The target was Isthmin-1 from zebrafish (Danio rerio).

Target sequence: LFGVDTDSCERWMNCKSEFLKKYMSKVATDLPSCPCFYPTEVAYSTADVHDANTKRNFRWKDASGPKEKLEIYKPTARYCIRSMLTLESTTLAAQHCCYDDSMKLITRGKGAGTPNLISTEFSADLHYKVDILPWIICKGDWSRYNHARPPNNGQKCAENPQDE

Starting antibody Fv, with each chain numbered sequentially: VH: EVQLQQSGPGLVKPSQTLSLTCAISGGSVSSSNAAWNWIRQSPSRGLEWLGKTYYRSKWTNDYAVSVKGRITINPDTSKNQFSLQLNSVTPEDTAVFYCARDEIYMDMKEYFDYWGQGTLVTVSS VL: DIVMTQSPDSLAVSLGERATINCKSSQSVLYSSNDKNYLAWYQQKPGQPPNLLIYWASTRESGVPDRFSGSGSGTDFTLTISSLQAEDVAVYYCQQYYTTPYTFGPGTKVEIK

Folding the sequences together gives this model.
Amino acid sequence: LFGVDTDSCERWMNCKSEFLKKYMSKVATDLPSCPCFYPTEVAYSTADVHDANTKRNFRWKDASGPKEKLEIYKPTARYCIRSMLTLESTTLAAQHCCYDDSMKLITRGKGAGTPNLISTEFSADLHYKVDILPWIICKGDWSRYNHARPPNNGQKCAENPQDE
Amino acid sequence: EVQLQQSGPGLVKPSQTLSLTCAISGGSVSSSNAAWNWIRQSPSRGLEWLGKTYYRSKWTNDYAVSVKGRITINPDTSKNQFSLQLNSVTPEDTAVFYCARDEIYMDMKEYFDYWGQGTLVTVSS
Amino acid sequence: DIVMTQSPDSLAVSLGERATINCKSSQSVLYSSNDKNYLAWYQQKPGQPPNLLIYWASTRESGVPDRFSGSGSGTDFTLTISSLQAEDVAVYYCQQYYTTPYTFGPGTKVEIK
């Protein structure tokens, strides 16, 4: 790393090109909203879920396995899912939703899902550089990081956790 | 190129604490792309992973259940090294102890690419 | 914990002949999200630490001779030495790194016949 601690996160936050702003806008219209409850079918296979906002069906895949490292990246989450890329996708992004022990969507805080600007289905390496590395550079400051990411609670699921 | 150099005593009395150190050259203990592991090898248990420490947003430890409660792995960023402390040892803990690096880049490369030279630790009165 | 087993326990092979070592895991080490098998192979010579040979089941580490190859998927894996050399006398271990605790096979000793 060539930058100092105080500069690195701030440089990332300020290094938003017009291209990135346009891409984020496309992601927001391309991705489904998170289901308010964990679709239990993903424990066995994938789940096909209708998204009212986009008027499309999206296929969801479990994202709760050991390689997801939820203990690090989503410490209050018990389950997570990702939307799968389709032929209808207009971006490389994937929706990311995380759920508590009661299978209710976590809508804020450290356990809330973080939409991937680059799906792991497209490129795990590019996903790391675009989605994970900035979180590391910002030293896990979820508030600043989440502020810079697309929303995922388009269905206006109940606030969870109730206290921050 | 990363190199790992171990140090520490080879003889420890039962009920005391085993303490080993692994010095790192060619890399940094605080790298967000690496985790720092201890592994032991004995004829009765074979190769046995004991635990690791790594930095993501903060220092994190992960310990094998078999030694949890007795083990501590600590980084020392000022000396660029990491240590193993294993409390309340018994003769069953006699083994060759290795430090090893795994690359945790993308959470995909968690195999051990660099190993220390090994330290035989005998637990005996 | 994922239990790793290997066969045979020992193997005697003439110089220049093929050596085949099998490894089995009690659970799949294939991660469906990236289609990678989280399985490594190590070579250990007397008085030395283990040395990484193969990762992701079939990818050779830099500097490892072409005669070493890995294959298999899910729960069943094979290390092949296509033409055994004198310097290949060692114990070979498989290891899963899919989930902690990381676990190793018991080893296969390869000797010259």

All structures and binding effects described here were computed rather than measured.

## Trial 1: heavy D107W and E110D

Two acidic residues in CDR-H3 were swapped together. Heavy D107 had rested against target K69 and hydrogen-bonded to Y73, while heavy E110 had formed salt bridges with target K67 and K69.

Carrying both swaps, the binder was predicted to attach far less firmly than the starting design, which remained the current lead. No reliable binding arrangement emerged. Removing one carboxylate and shortening the reach of another probably suited the two lysines poorly, though neither swap could be blamed alone.

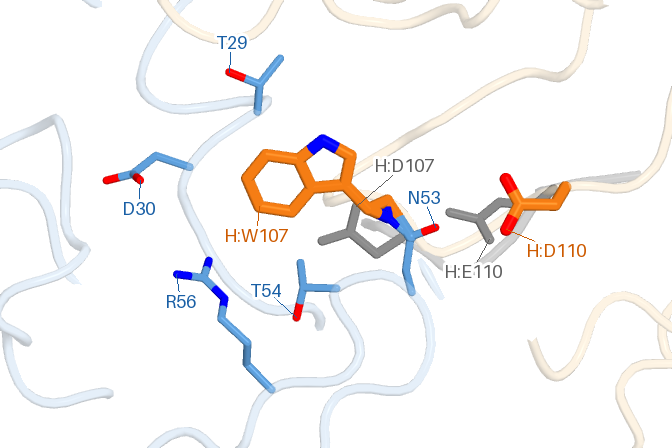
Heavy D107W and E110D, with the old binder overlaid on the new pose, showing old side chains in gray, new ones in orange and target T29, D30, N53, T54 and R56 in blue. Throughout, dashed lines are the polar contacts of just the one model drawn; the text counts only contacts that most of the models share.

## Trial 2: light T99W

Light T99 in CDR-L3 had lain against target P66. The T99W variant was predicted to bind far worse than the current lead, and it could not be placed with confidence. The indole may have been too bulky for the space beside the proline.

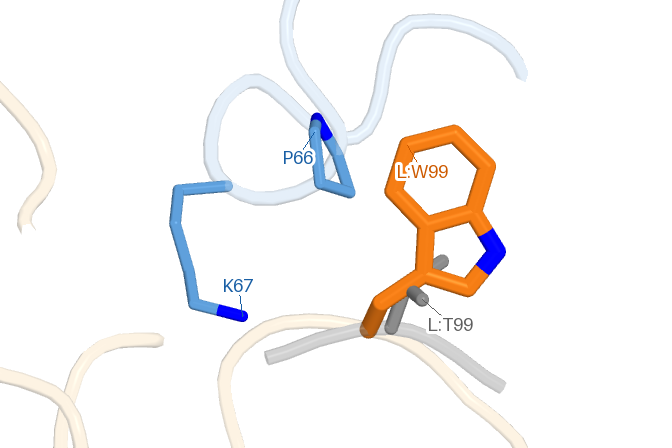
Light T99W with target P66 and K67.

## Trial 3: heavy S57Y and M108Y

Heavy S57 in CDR-H2 had touched target W135 and K139, and heavy M108 in CDR-H3 had grazed target A124. With tyrosine at both positions, the modelled binder performed on a par with the current lead, and neither swap was kept.

Heavy Y57 additionally reached target G140, heavy Y108 settled against target A124, and the light chain gained hydrogen bonds to target K61 and D62. However, heavy-chain hydrogen bonds to target D125 and Y128 disappeared, so gains and losses may have cancelled.

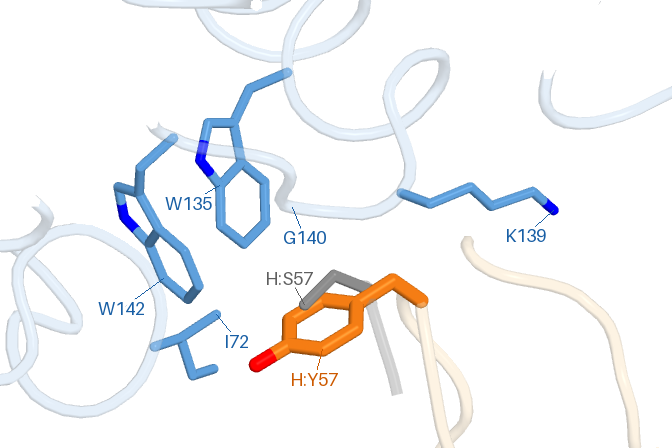
Heavy S57Y with target I72, W135, K139, G140 and W142.

## Trial 4: heavy T60Y and M108W

Heavy T60 in CDR-H2 had made no lasting contact, and heavy M108 had only brushed target A124. Carrying T60Y and M108W, the binder was expected to attach more firmly, and it became the current lead.

Both new rings lay against target I72. Heavy W108 also met target K69 and made a backbone hydrogen bond with K67, while light S33 gained a hydrogen bond to the backbone of target D62. Covering the hydrophobic isoleucine with aromatic surface plausibly helped, but the credit belonged to the pair.

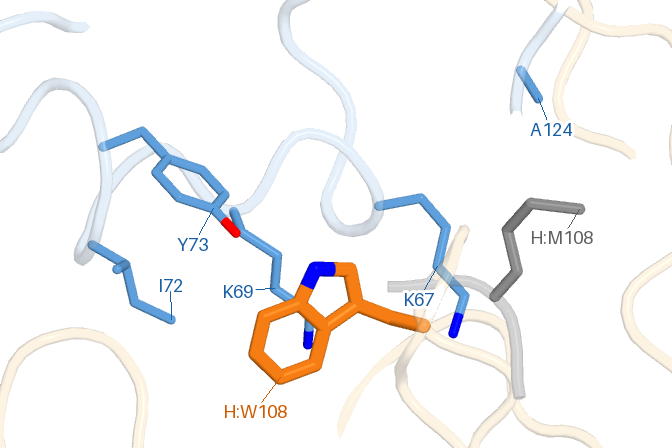
Heavy M108W with target K67, K69, I72, Y73 and A124.

## Trial 5: light S33L

Light S33 in CDR-L1 had made a backbone hydrogen bond with target K61 and another hydrogen bond to the backbone of D62. Predicted binding of the S33L variant was far worse than that of the current lead, and its position on the target was uncertain. Leucine's side chain cannot form hydrogen bonds, a likely handicap at this polar site.

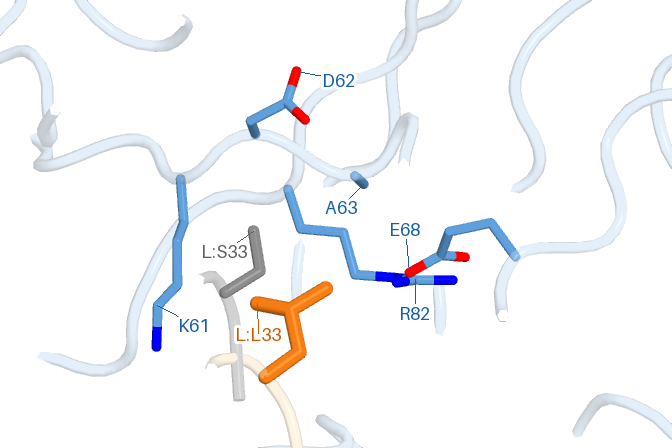
Light S33L with target K61, D62, A63, E68 and R82.

## Trial 6: heavy D107G

In the current lead, heavy D107 no longer held any steady contact with the target. The D107G form performed far worse in the predictions and yielded no dependable complex. Direct contacts did not explain the loss, although the aspartate may have supported the shape of CDR-H3 or offered a favorable charge near the target's lysines.

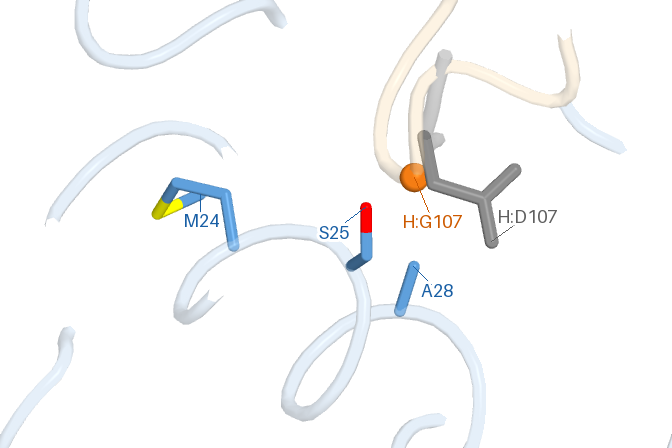
Heavy D107G, with the old binder overlaid on the new pose, beside target M24, S25 and A28.

## Trial 7: heavy Y54M

Heavy Y54 in CDR-H2 had leaned on target I72. With Y54M, the binder was predicted to hold far less firmly than the current lead, and no trustworthy arrangement was found. Methionine is hydrophobic, but its flexible chain probably could not replace a broad, rigid ring against the isoleucine.

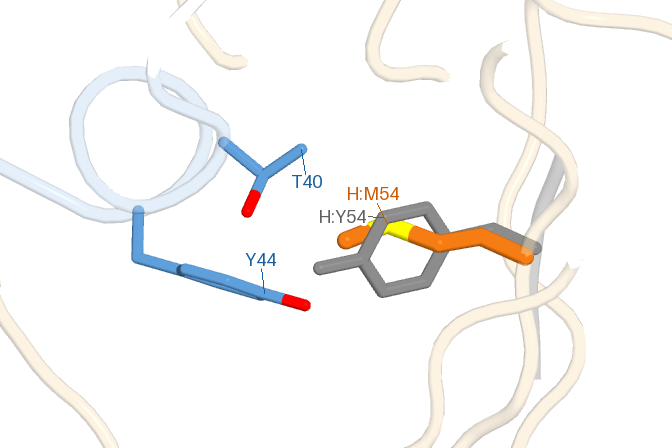
Heavy Y54M, with the old binder overlaid on the new pose, beside target T40 and Y44.

## Trial 8: heavy S32Y

Heavy S32 in CDR-H1 had scarcely reached target Y128 and I136. The S32Y variant was computed to bind better and became the current lead.

The tyrosine pressed against target L133 and I136, and heavy Y105 gained packing against target D125. The larger side chain apparently bridged a gap to a hydrophobic helix face that serine had left uncovered.

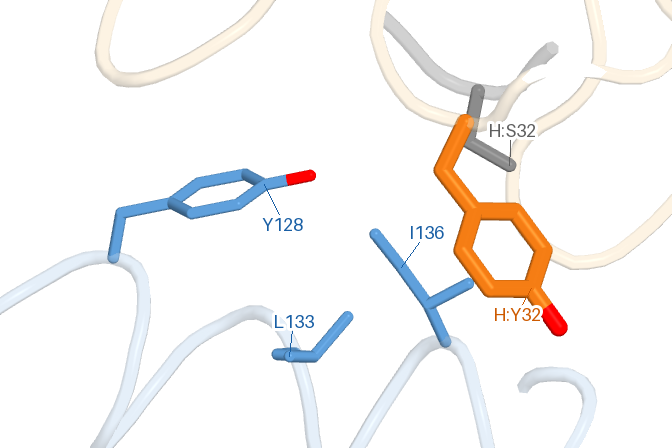
Heavy S32Y with target Y128, L133 and I136.

## Trial 9: light Y38R

Light Y38 in CDR-L1 had lain alongside target K67. Against the target, the R38 form was predicted to perform far worse than the current lead, and its placement was unresolved. An aromatic ring can cradle a lysine, whereas arginine probably brought a repelling positive charge.

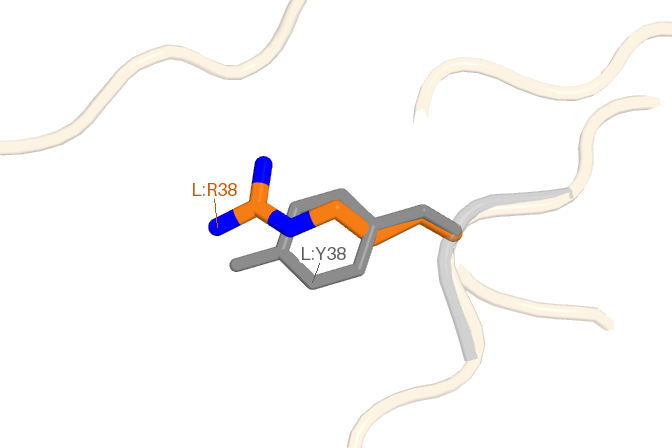
Light Y38R, with the old binder overlaid on the new pose and no target residues drawn.

## Trial 10: light S33Q

Light S33, still hydrogen-bonded to target K61 and D62, was swapped for glutamine. The binder was expected to attach about as firmly as the current lead, so serine stayed.

Glutamine kept the bond to the backbone of target D62, lost the one to K61, touched A63 and hydrogen-bonded to R82. Set beside the leucine result, this suggested that hydrogen bonding mattered more here than small size, although the added contacts brought no net gain.

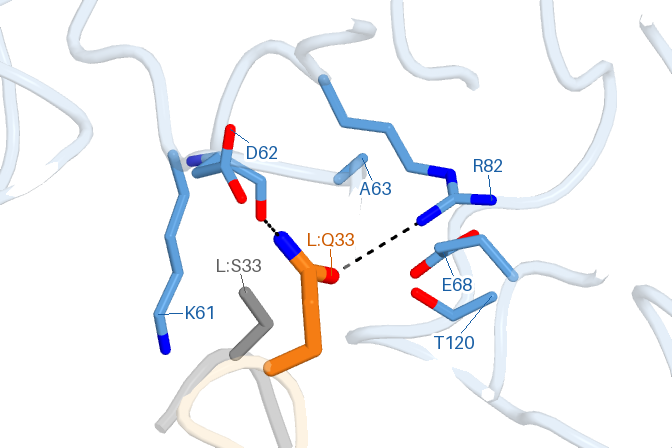
Light S33Q with target K61, D62, A63, E68, R82 and T120.

## Trial 11: heavy M106G

Heavy M106 in CDR-H3 had rested on target A124 and D125. The M106G variant was predicted to bind better and took over as the current lead.

Glycine only skimmed that helix, but the surrounding contacts changed. Heavy Y32 gained a backbone hydrogen bond with target Y128, heavy Y55 met target I136, and heavy Y105 reached target K129 while losing its hydrogen bond to D125. Less bulk or a freer backbone may have let these neighbors settle closer.

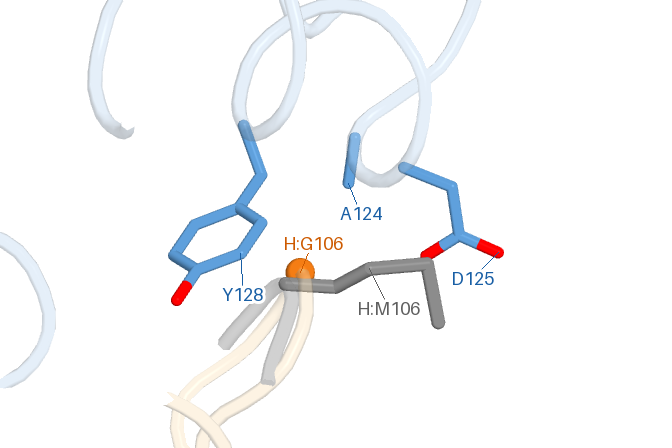
Heavy M106G with target A124, D125 and Y128.

## Trial 12: heavy S57Q

In the current lead, heavy S57 had touched only target W135. The modelled S57Q form performed slightly worse and was set aside. Glutamine extended the contact to target K139 and G140, but heavy Y55 parted from target I136. The new contacts may have been worth less than that hydrophobic one.

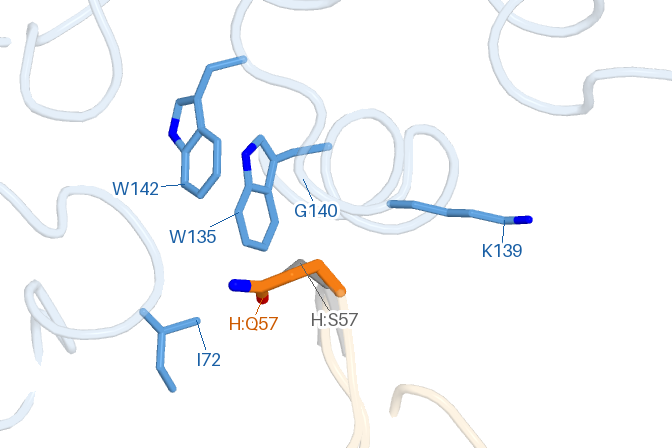
Heavy S57Q with target I72, W135, K139, G140 and W142.

## Trial 13: heavy Y105N

Heavy Y105 in CDR-H3 had spanned target D125, Y128 and K129, hydrogen-bonding to the lysine. Carrying Y105N, the binder was predicted to attach with roughly equal firmness, and the current lead was unchanged. Asparagine retained only the contact with target Y128, suggesting that the tyrosine's other contacts added little overall.

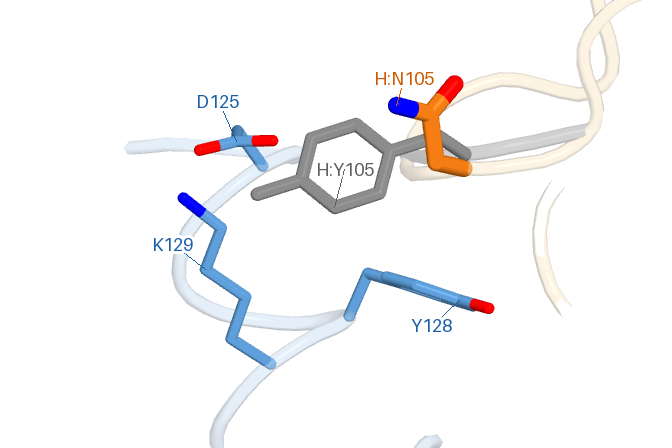
Heavy Y105N with target D125, Y128 and K129.

## Trial 14: light Y38W

Light Y38, which had flanked target K67, was swapped for tryptophan. This variant was computed to bind far worse than the current lead.

Tryptophan still touched target K67, but heavy Y32, Y55 and R56 lost contact with target L133, I136 and I72, respectively. The larger ring may have tilted the antibody, preserving a local contact at the expense of distant ones.

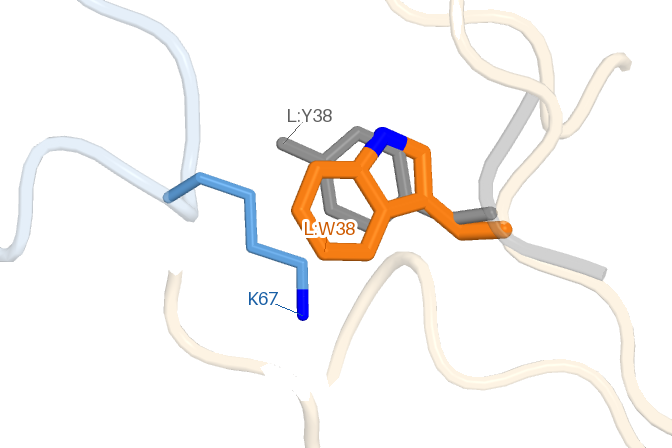
Light Y38W with target K67.

## The preferred design and what the target favored

The best design came from trial 11 and carried heavy S32Y, T60Y, M106G and M108W. Its predicted binding ranked far above that of the starting design, and its interface was modelled with confidence.

Final sequence: VH: EVQLQQSGPGLVKPSQTLSLTCAISGGSVSSYNAAWNWIRQSPSRGLEWLGKTYYRSKWYNDYAVSVKGRITINPDTSKNQFSLQLNSVTPEDTAVFYCARDEIYGDWKEYFDYWGQGTLVTVSS VL: DIVMTQSPDSLAVSLGERATINCKSSQSVLYSSNDKNYLAWYQQKPGQPPNLLIYWASTRESGVPDRFSGSGSGTDFTLTISSLQAEDVAVYYCQQYYTTPYTFGPGTKVEIK

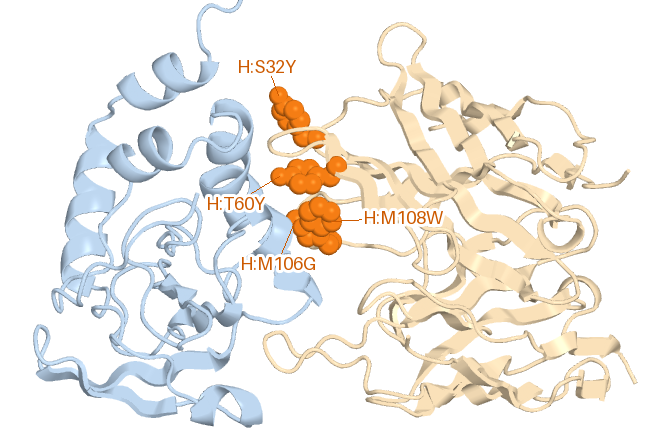
The whole final complex, with the target in pale blue, the binder in pale orange and the side chains that differ from the start as orange spheres.

The predictions favored aromatic cover for two hydrophobic patches: heavy Y54, Y60 and W108 around target I72, and heavy Y32 and Y55 on the patch formed by target L133 and I136. Heavy R56 linked the patches, and heavy Y60 and W108 were tested only as a pair. Beside target K67 and K69, the preferred design kept the negative charge of heavy E110, along with tyrosine at light 38, where neither arginine nor tryptophan served.

Around this core, the predictions favored glycine over methionine at heavy 106, aspartate at heavy 107 despite its lack of steady contact, and a hydrogen-bonding side chain at light 33. They argued against great bulk at light 99 and against losing the ring at heavy 54. Heavy 105 tolerated a smaller polar residue, and enlarging heavy 57 showed no benefit, so touching more of the target was not enough to improve predicted binding.